The surface this nanobody covered had two parts, a helical stretch and a neighbouring strand, on an antibiotic biosynthesis monooxygenase from Ktedonobacterales. The binding effects and structures you will meet all came from computation, not from measurement.

Here is the target, possibly one domain of the full protein: MIIVVFKHRPRAGVNLQEYDQFIKDLYLLGKQIPGFLSVSEYSAENGDRVAIEHFATMQALEQWRAFPEHIRMIQLGWERFYGSYTAQVCTTVSSVSWSVDSPVVKEEKG

And here is the starting nanobody: QVQLQESGGGLVQPGGSLRLSCAASGRTFTIAVSSWFRQAPGKEREFVATANRDGSITFYADSVQGRFTVSRDNAKNTVYLQMNSLKPEDTAVYYCAILASGEDGTEQYYWGQGTQVTVSS

In silico complex, binder last:
Amino acid sequence: MIIVVFKHRPRAGVNLQEYDQFIKDLYLLGKQIPGFLSVSEYSAENGDRVAIEHFATMQALEQWRAFPEHIRMIQLGWERFYGSYTAQVCTTVSSVSWSVDSPVVKEEKG
Amino acid sequence: QVQLQESGGGLVQPGGSLRLSCAASGRTFTIAVSSWFRQAPGKEREFVATANRDGSITFYADSVQGRFTVSRDNAKNTVYLQMNSLKPEDTAVYYCAILASGEDGTEQYYWGQGTQVTVSS
């Protein structure tokens, strides 16, 4: 499994509602790529934002990287929305999951 | 720490051809994606073409499909845009962009300064 961690800090004064709509529309298109498994978005109290994207294969990530709407969103973010960002591409070494609603521990090797 | 330099722009008649070059230099990196964008006066920058590392994945804007071709020479760290059958509406500043992948898995986009293409009689 391939994981992308995209962390950014928005510019002061930007229209975050507009950004959120653009990114929502982009991820709807991205989920149509075979092997784009999921995206989870988080906001921190200090204003940082993180998107965690999961891909089944490196091929799916390469489709996403080259996807024109994705590249346009990165360019738009660089011009209008991002004050700073970091993106890291990672591979899963192992994973563990648990839920109070399903208390059996699920352990997976990447 | 990656620097991009576009070249090959100029004035050309409708129906003509140009080949743009984008030379990348700097620290050790791998080009994961190479892209071309363009910006006409008074307009937003628009997507033109993109290719992944080995060219197995490419995308072209509908307006240039069949006329423009991306390629690269990895030995020279140079990306090319071959533009054929040029039209006046292709007049713009053309920008190259790359997604550079570092050894630690960090990825960052870099943008060139642009080269002017003018298609006019």
């Amino acid at each position: 499994m391939i994981i992308v961690v995209f962390k950014h800090r928005p510019r002061a004064g930007v229209n975050l509602q507009e950004y959120d709509q653009f990114i929502k529309d982009l991820y709807l298109l991205g989920k149509q790529i075979p092997g784009f498994l999921s995206v989870s978005e988080y906001s921190a109290e200090n204003g940082d934002r993180v998107a965690i994207e999961h891909f089944a294969t490196m091929q799916a990530l390469e489709q996403w990287r080259a996807f024109p709407e994705h590249i346009r969103m990165i360019q738009l973010g660089w011009e209008r929305f991002y004050g700073s960002y970091t993106a890291q591409v990672c591979t899963t070494v192992s994973s563990v999951s648990w839920s109070v609603d399903s208390p059996v521990v699920k352990e997976e090797k990447g | 720490q990656v620097q991009l330099q576009e070249s090959g722009g100029g004035l050309v008649q409708p129906g003509g051809s140009l080949r743009l070059s984008c030379a990348a230099s700097g620290r050790t990196f791998t080009i994961a994606v190479s892209s071309w964008f363009r910006q006409a006066p008074g307009k937003e920058r628009e997507f033109v073409a993109t290719a992944n590392r080995d060219g197995s994945i490419t995308f072209y804007a509908d307006s240039v499909q069949g006329r423009f071709t991306v390629s690269r020479d990895n030995a020279k760290n140079t990306v090319y845009l071959q533009m054929n059958s040029l039209k006046p509406e292709d007049t713009a500043v053309y920008y190259c962009a790359i997604l550079a992948s570092g050894e630690d898995g960090t990825e960052q986009y870099y943008w060139g300064q642009g080269t002017q293409v003018t298609v006019s009689s």

Numbering runs sequentially along each chain, with no antibody scheme. At the outset, the binder's CDR2 lay over target residues E62 to P68, and its framework residues F37 and W111 met the target between I71 and W78. CDR3 ran alongside the target's strand, hydrogen bonding backbone to backbone with A87 and V89. Every swap was made in the binder, on the running best, which at first was this starting design.

We begin with T30→I + V33→N, which was predicted to perform much like the running best. Both positions sat in CDR1, and 30 had no steady contact with either side chain. The valine had rested against the target's R65 and A66, whereas asparagine only grazed those two and I71. Close hydrophobic contact there seemed dispensable, but neither swap was kept.

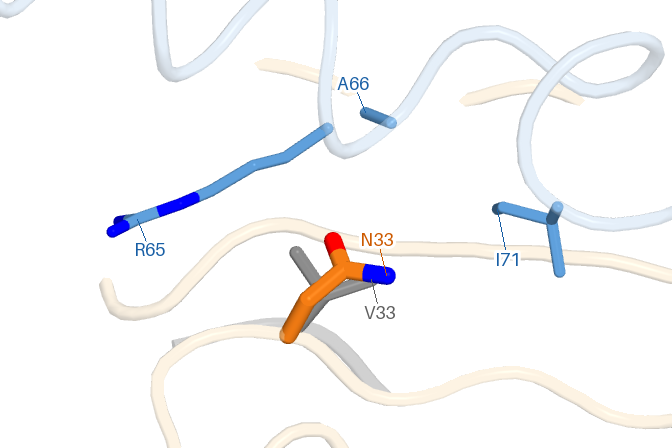
V33→N beside target R65, A66 and I71, with the old side chain gray, the new one orange and the target blue, as in all the close-ups. These views use one predicted model apiece and draw its polar contacts as dashes; the text goes by what most predictions agree on, which may be fewer bonds.

Here is what I57→W + E107→Y did: it sharply lowered predicted affinity. In CDR2, I57 had leaned on the target's E62 and Q63. In CDR3, E107 had formed a salt bridge with target R65 and a backbone hydrogen bond with A87. The variant could not be placed reliably, so crowding by tryptophan and loss of the charge pair both remained possible causes.

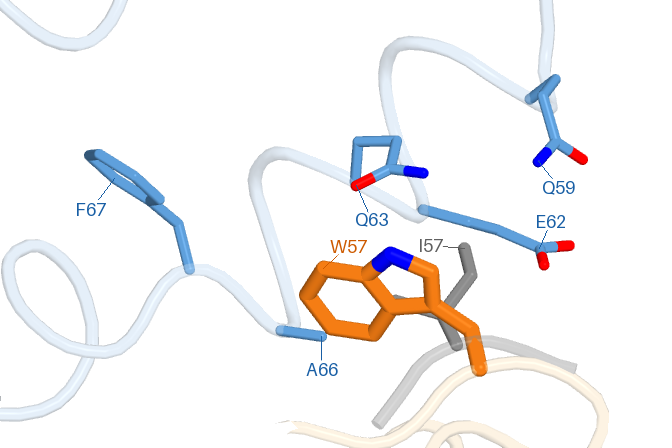
I57→W, laid onto the earlier design's pose, near target E62, Q63, A66 and F67.

After V33→D + I57→T, the binder showed a large predicted loss in affinity, and its position on the target was uncertain. One swap put a charge where valine had met the target's R65 and A66. The other shrank the side chain facing its E62 and Q63. This design could not separate their effects.

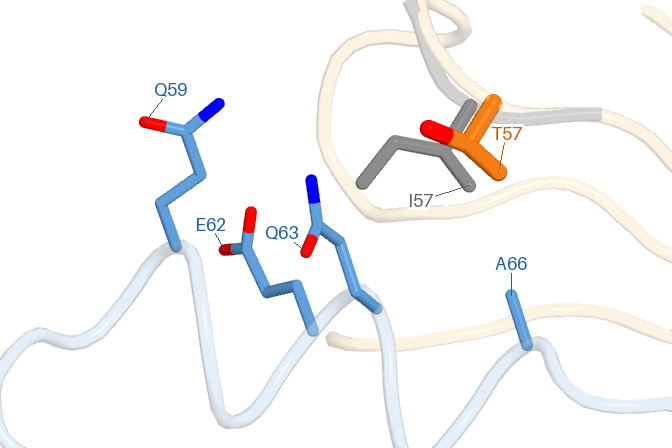
I57→T near target Q59, E62, Q63 and A66.

For V33→N + D104→Y, the affinity prediction went up. N33 again only brushed the target. In CDR3, D104 had had no steady partner, but Y104 made a backbone hydrogen bond to the target's Q88, and the binder's Y109 gained another to target Y85. I would infer that the loop sat better along the strand. Since N33 had appeared in a neutral pair, tyrosine was the likelier contributor, though both were carried forward in the new running best.

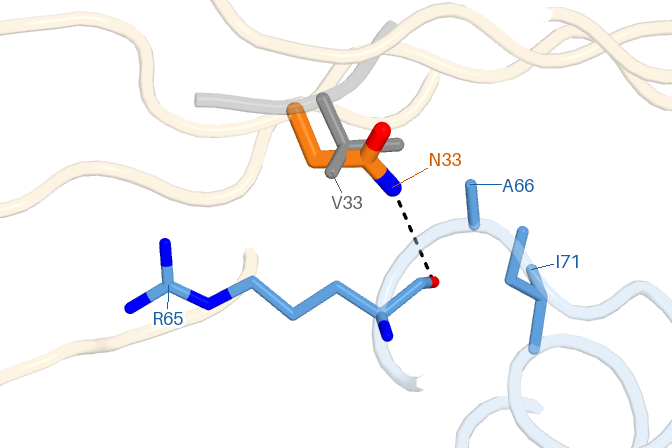
V33→N beside target R65, A66 and I71.

There was reason to expect that Y104→K made binding weaker. Lysine hardly reached the target's Q88, and that hydrogen bond vanished, along with the one from binder Y109 to target Y85. So tyrosine mattered in its own right. Because these bonds involved backbone, its ring may have helped indirectly, by steadying the loop. Y104 stayed.

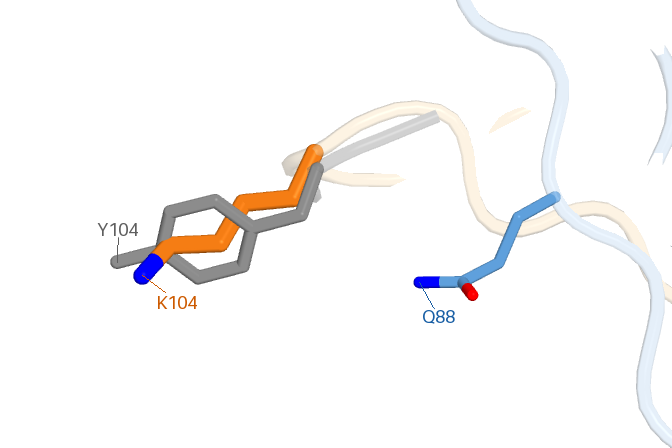
Y104→K next to target Q88.

With N52→D + F59→W in CDR2, the binder was predicted to underperform the running best. N52 had hydrogen bonded to the target's E62, and aspartate put a negative charge beside that glutamate. Tryptophan still covered target A66, F67 and P68, as phenylalanine had. Repulsion was the natural suspect, but it was not tested alone, and the pair was dropped.

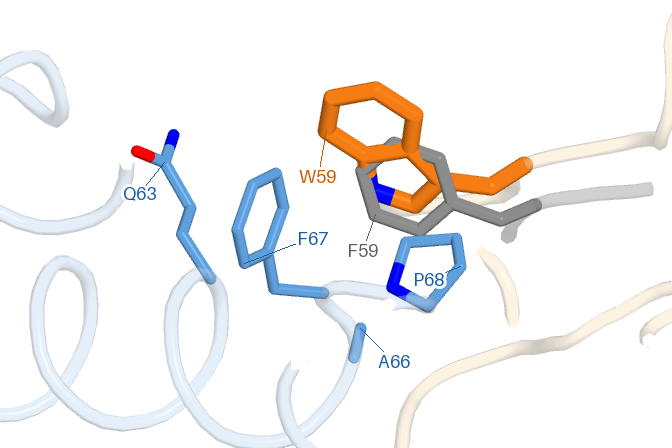
F59→W against target Q63, A66, F67 and P68.

What did E107→I do? It lowered predicted affinity. Isoleucine kept the backbone bond to the target's A87 and lay against A87 and V89, but it could not form the salt bridge with R65. The bonds from binder Y104 and Y109 to the strand went too. Hydrophobic contact apparently could not replace the charge pair, so the glutamate remained.

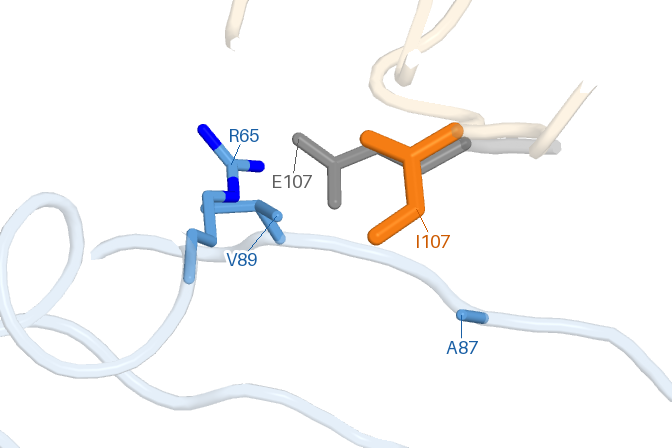
E107→I among target R65, A87 and V89.

Following F59→L + G105→I, predicted affinity fell far below the running best, and no trustworthy complex emerged. F59 had spread its ring over the target's A66 to P68, and G105 had paired its backbone with target V89. Leucine offered less flat surface, while branched isoleucine allowed fewer backbone shapes than glycine. Either might have been responsible.

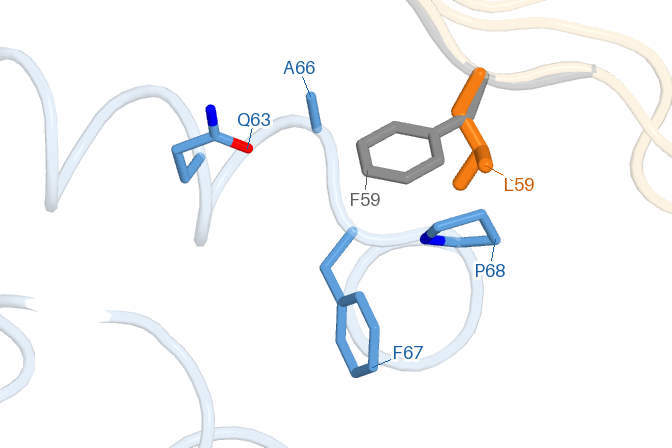
F59→L, laid onto the earlier design's pose, near target A66, F67 and P68.

For F59→W + Y104→K, the affinity prediction went down. Tryptophan held on to the target's A66 and P68 but not F67, and lysine had no lasting contact where tyrosine had bonded to target Q88. Lysine alone had already been unfavorable, so this said little about tryptophan, beyond its failure to make up the loss.

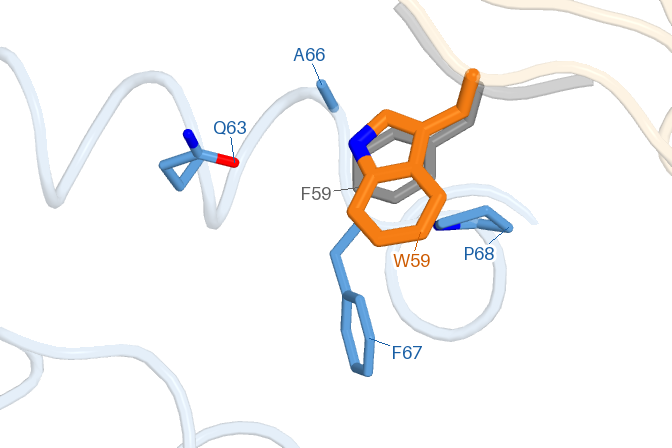
F59→W beside target Q63, A66, F67 and P68.

We could expect T106→H to make binding neither stronger nor weaker. This CDR3 threonine had only skimmed the target's A87 and Q88. Histidine settled against Q88, but that added contact was apparently too modest to matter, and the running best stood.

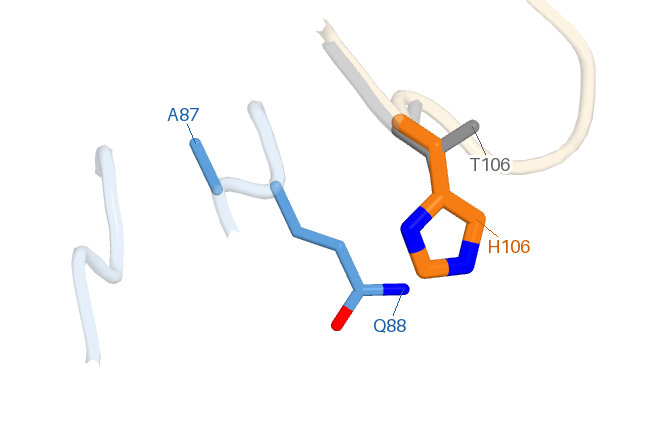
T106→H alongside target A87 and Q88.

Assessed next was E107→P, and the binder was predicted to underperform the running best by a wide margin, with no dependable placement. Like isoleucine, proline gave up the charge that paired with the target's R65. It also lacks an amide hydrogen and restricts the backbone, which plausibly broke the pairing with target A87 that isoleucine had preserved.

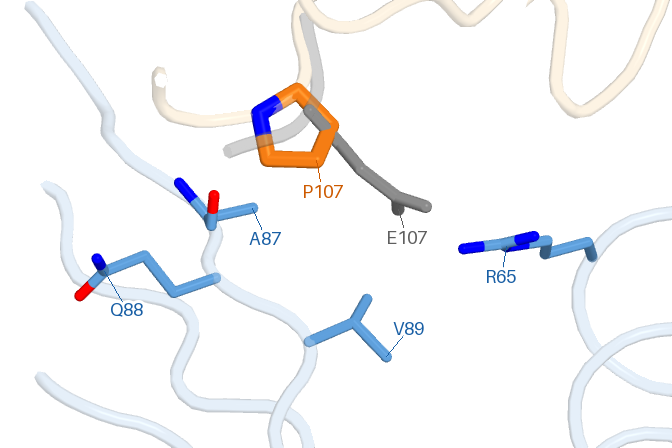
E107→P, laid onto the earlier design's pose, near target R65, A87, Q88 and V89.

Here is the effect of Y104→D + Y109→F: lower predicted affinity. The restored aspartate scarcely met the target's Q88. Phenylalanine, lacking tyrosine's hydroxyl, touched target I71 and I74 but made no hydrogen bond to Y85. That bond had also disappeared with Y104→K alone, so we cannot pin the result on the hydroxyl. Both tyrosines were retained.

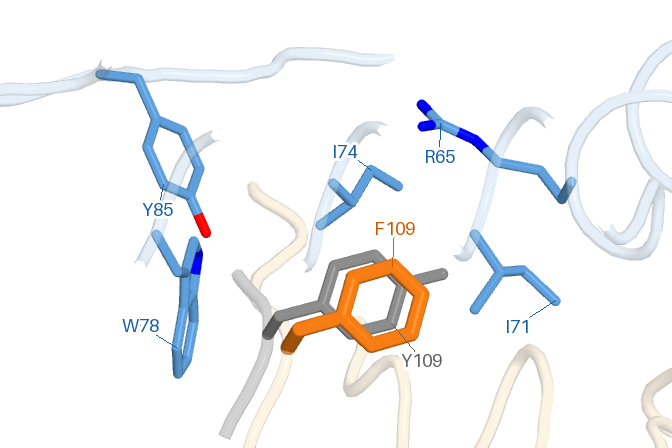
Y109→F among target R65, I71, I74, W78 and Y85.

After G105→Y, the binder showed a predicted loss in affinity. Tyrosine lay against the target's V89, but glycine's backbone bond to that residue was gone, as was the bond from binder Y104 to target Q88. The binder's D54 also came close to the like charge of target E62. Glycine probably permitted a backbone shape that the strand pairing needed, and it stayed.

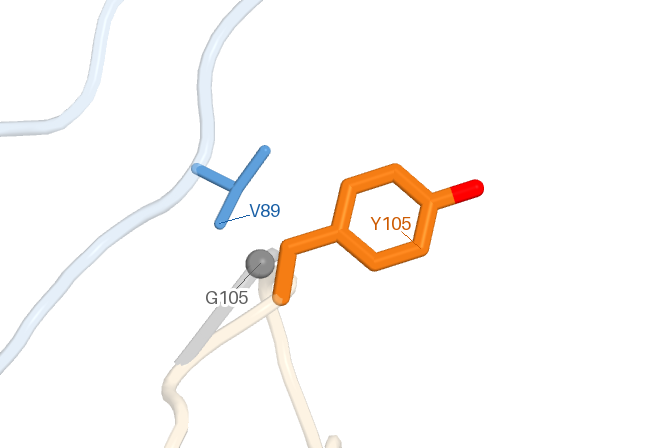
G105→Y against target V89.

With R53→D, the affinity prediction dropped steeply, and the binder's placement became unreliable. In the running best, this CDR2 arginine had formed a salt bridge with the target's E62. Reversing the charge presumably turned attraction into repulsion, echoing the design with aspartate at binder position 52.

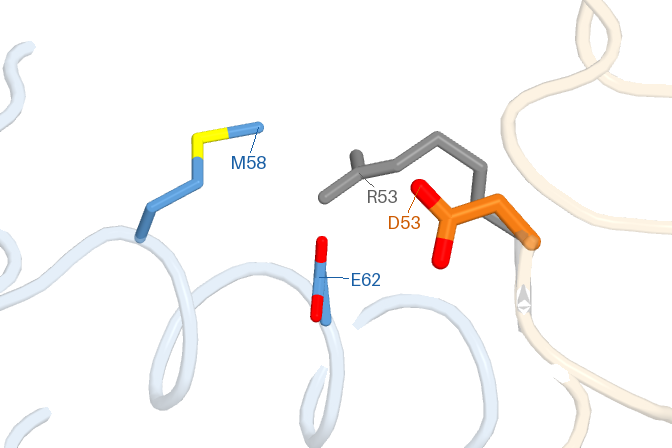
R53→D near target M58 and E62.

There were grounds to expect that T106→W made binding stronger. Where threonine had made only glancing contact, tryptophan stretched across the target's T86, A87 and Q88. Histidine had engaged just Q88 without benefit, which suggested that the broader ring was needed to cover enough of the strand. This design became the running best.

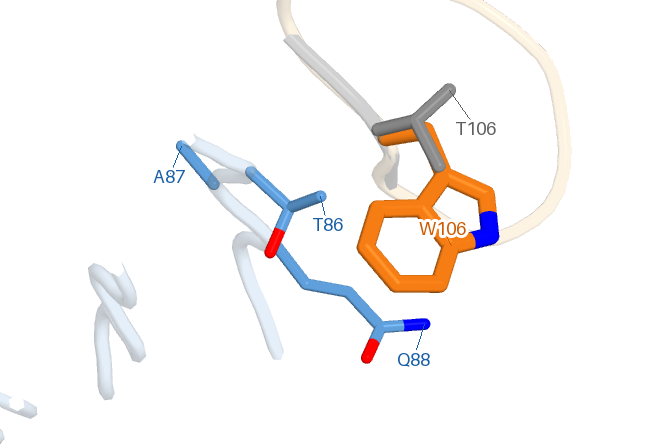
T106→W across target T86, A87 and Q88.

With N33→D, the binder was predicted to fall far short of the running best, and it could not be positioned with confidence. Asparagine had lightly touched the target's R65, A66 and I71. You might have expected aspartate to welcome that arginine, and the contacts did not explain the result. Perhaps partly burying a charge cost too much, which would also fit the earlier design containing D33. Asparagine was kept.

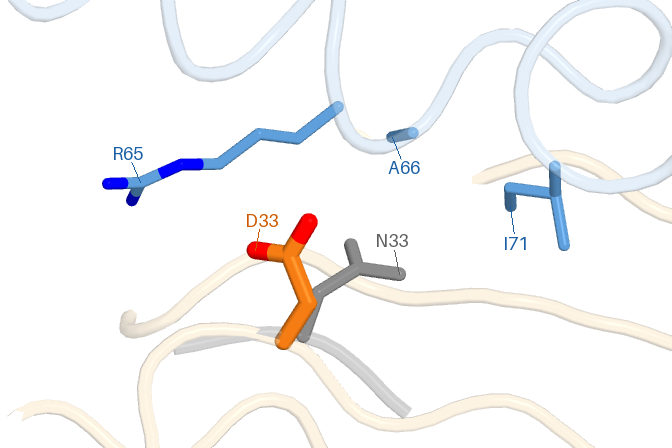
N33→D near target R65, A66 and I71.

Then came S35→I, which raised predicted affinity. The small, polar serine at the end of CDR1 had hardly reached the target's I71, while isoleucine nestled against it, probably filling a hydrophobic gap. The binder's N33 and N52 also drew closer to target R65 and E62, respectively, although its F47 lost contact with target P68 and its F59 with A66. The swap was kept.

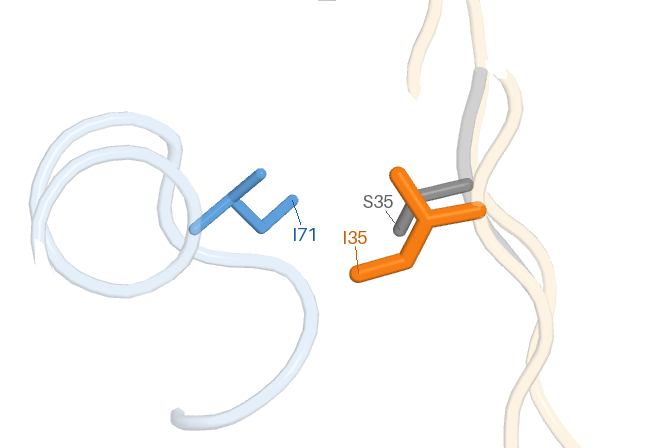
S35→I against target I71.

That design was the best overall. It carried V33→N + S35→I + D104→Y + T106→W, had a confidently modelled interface, and was predicted to bind far better than the start.

Its sequence was: QVQLQESGGGLVQPGGSLRLSCAASGRTFTIANSIWFRQAPGKEREFVATANRDGSITFYADSVQGRFTVSRDNAKNTVYLQMNSLKPEDTAVYYCAILASGEYGWEQYYWGQGTQVTVSS

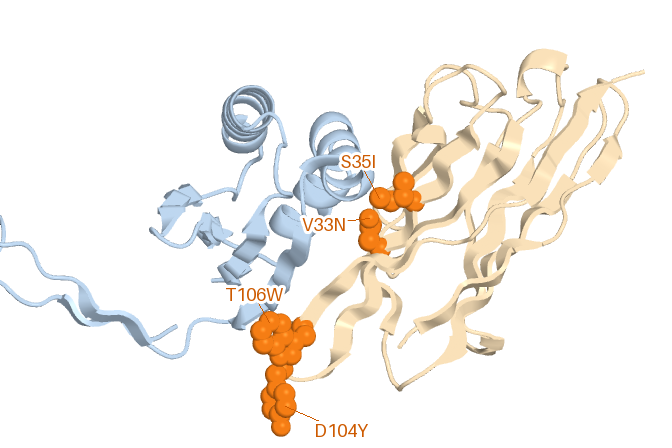
The final complex, with the target pale blue, the binder pale orange and the side chains that differ from the start as orange spheres.

So what did this target want from a binder? Along its strand, the predictions favored a CDR3 that preserved backbone pairing, with tyrosine at 104, glycine at 105, a broad tryptophan at 106, and glutamate at 107 to meet target R65. Around the target's I71, they favored hydrophobic cover, with isoleucine at binder position 35 joining F37 and F47. The binder's I57, F59, Y109 and W111 also contacted the helical surface throughout, though none was changed alone.

Near the target's E62, the predictions favored keeping the binder's N52 and R53 and avoiding acidic replacements, most clearly at 53. They accepted neutral valine or asparagine at binder position 33, but not aspartate. And they argued against bulk at 105 or proline at 107, where the shape of the backbone seemed to count for more than any extra side-chain contact.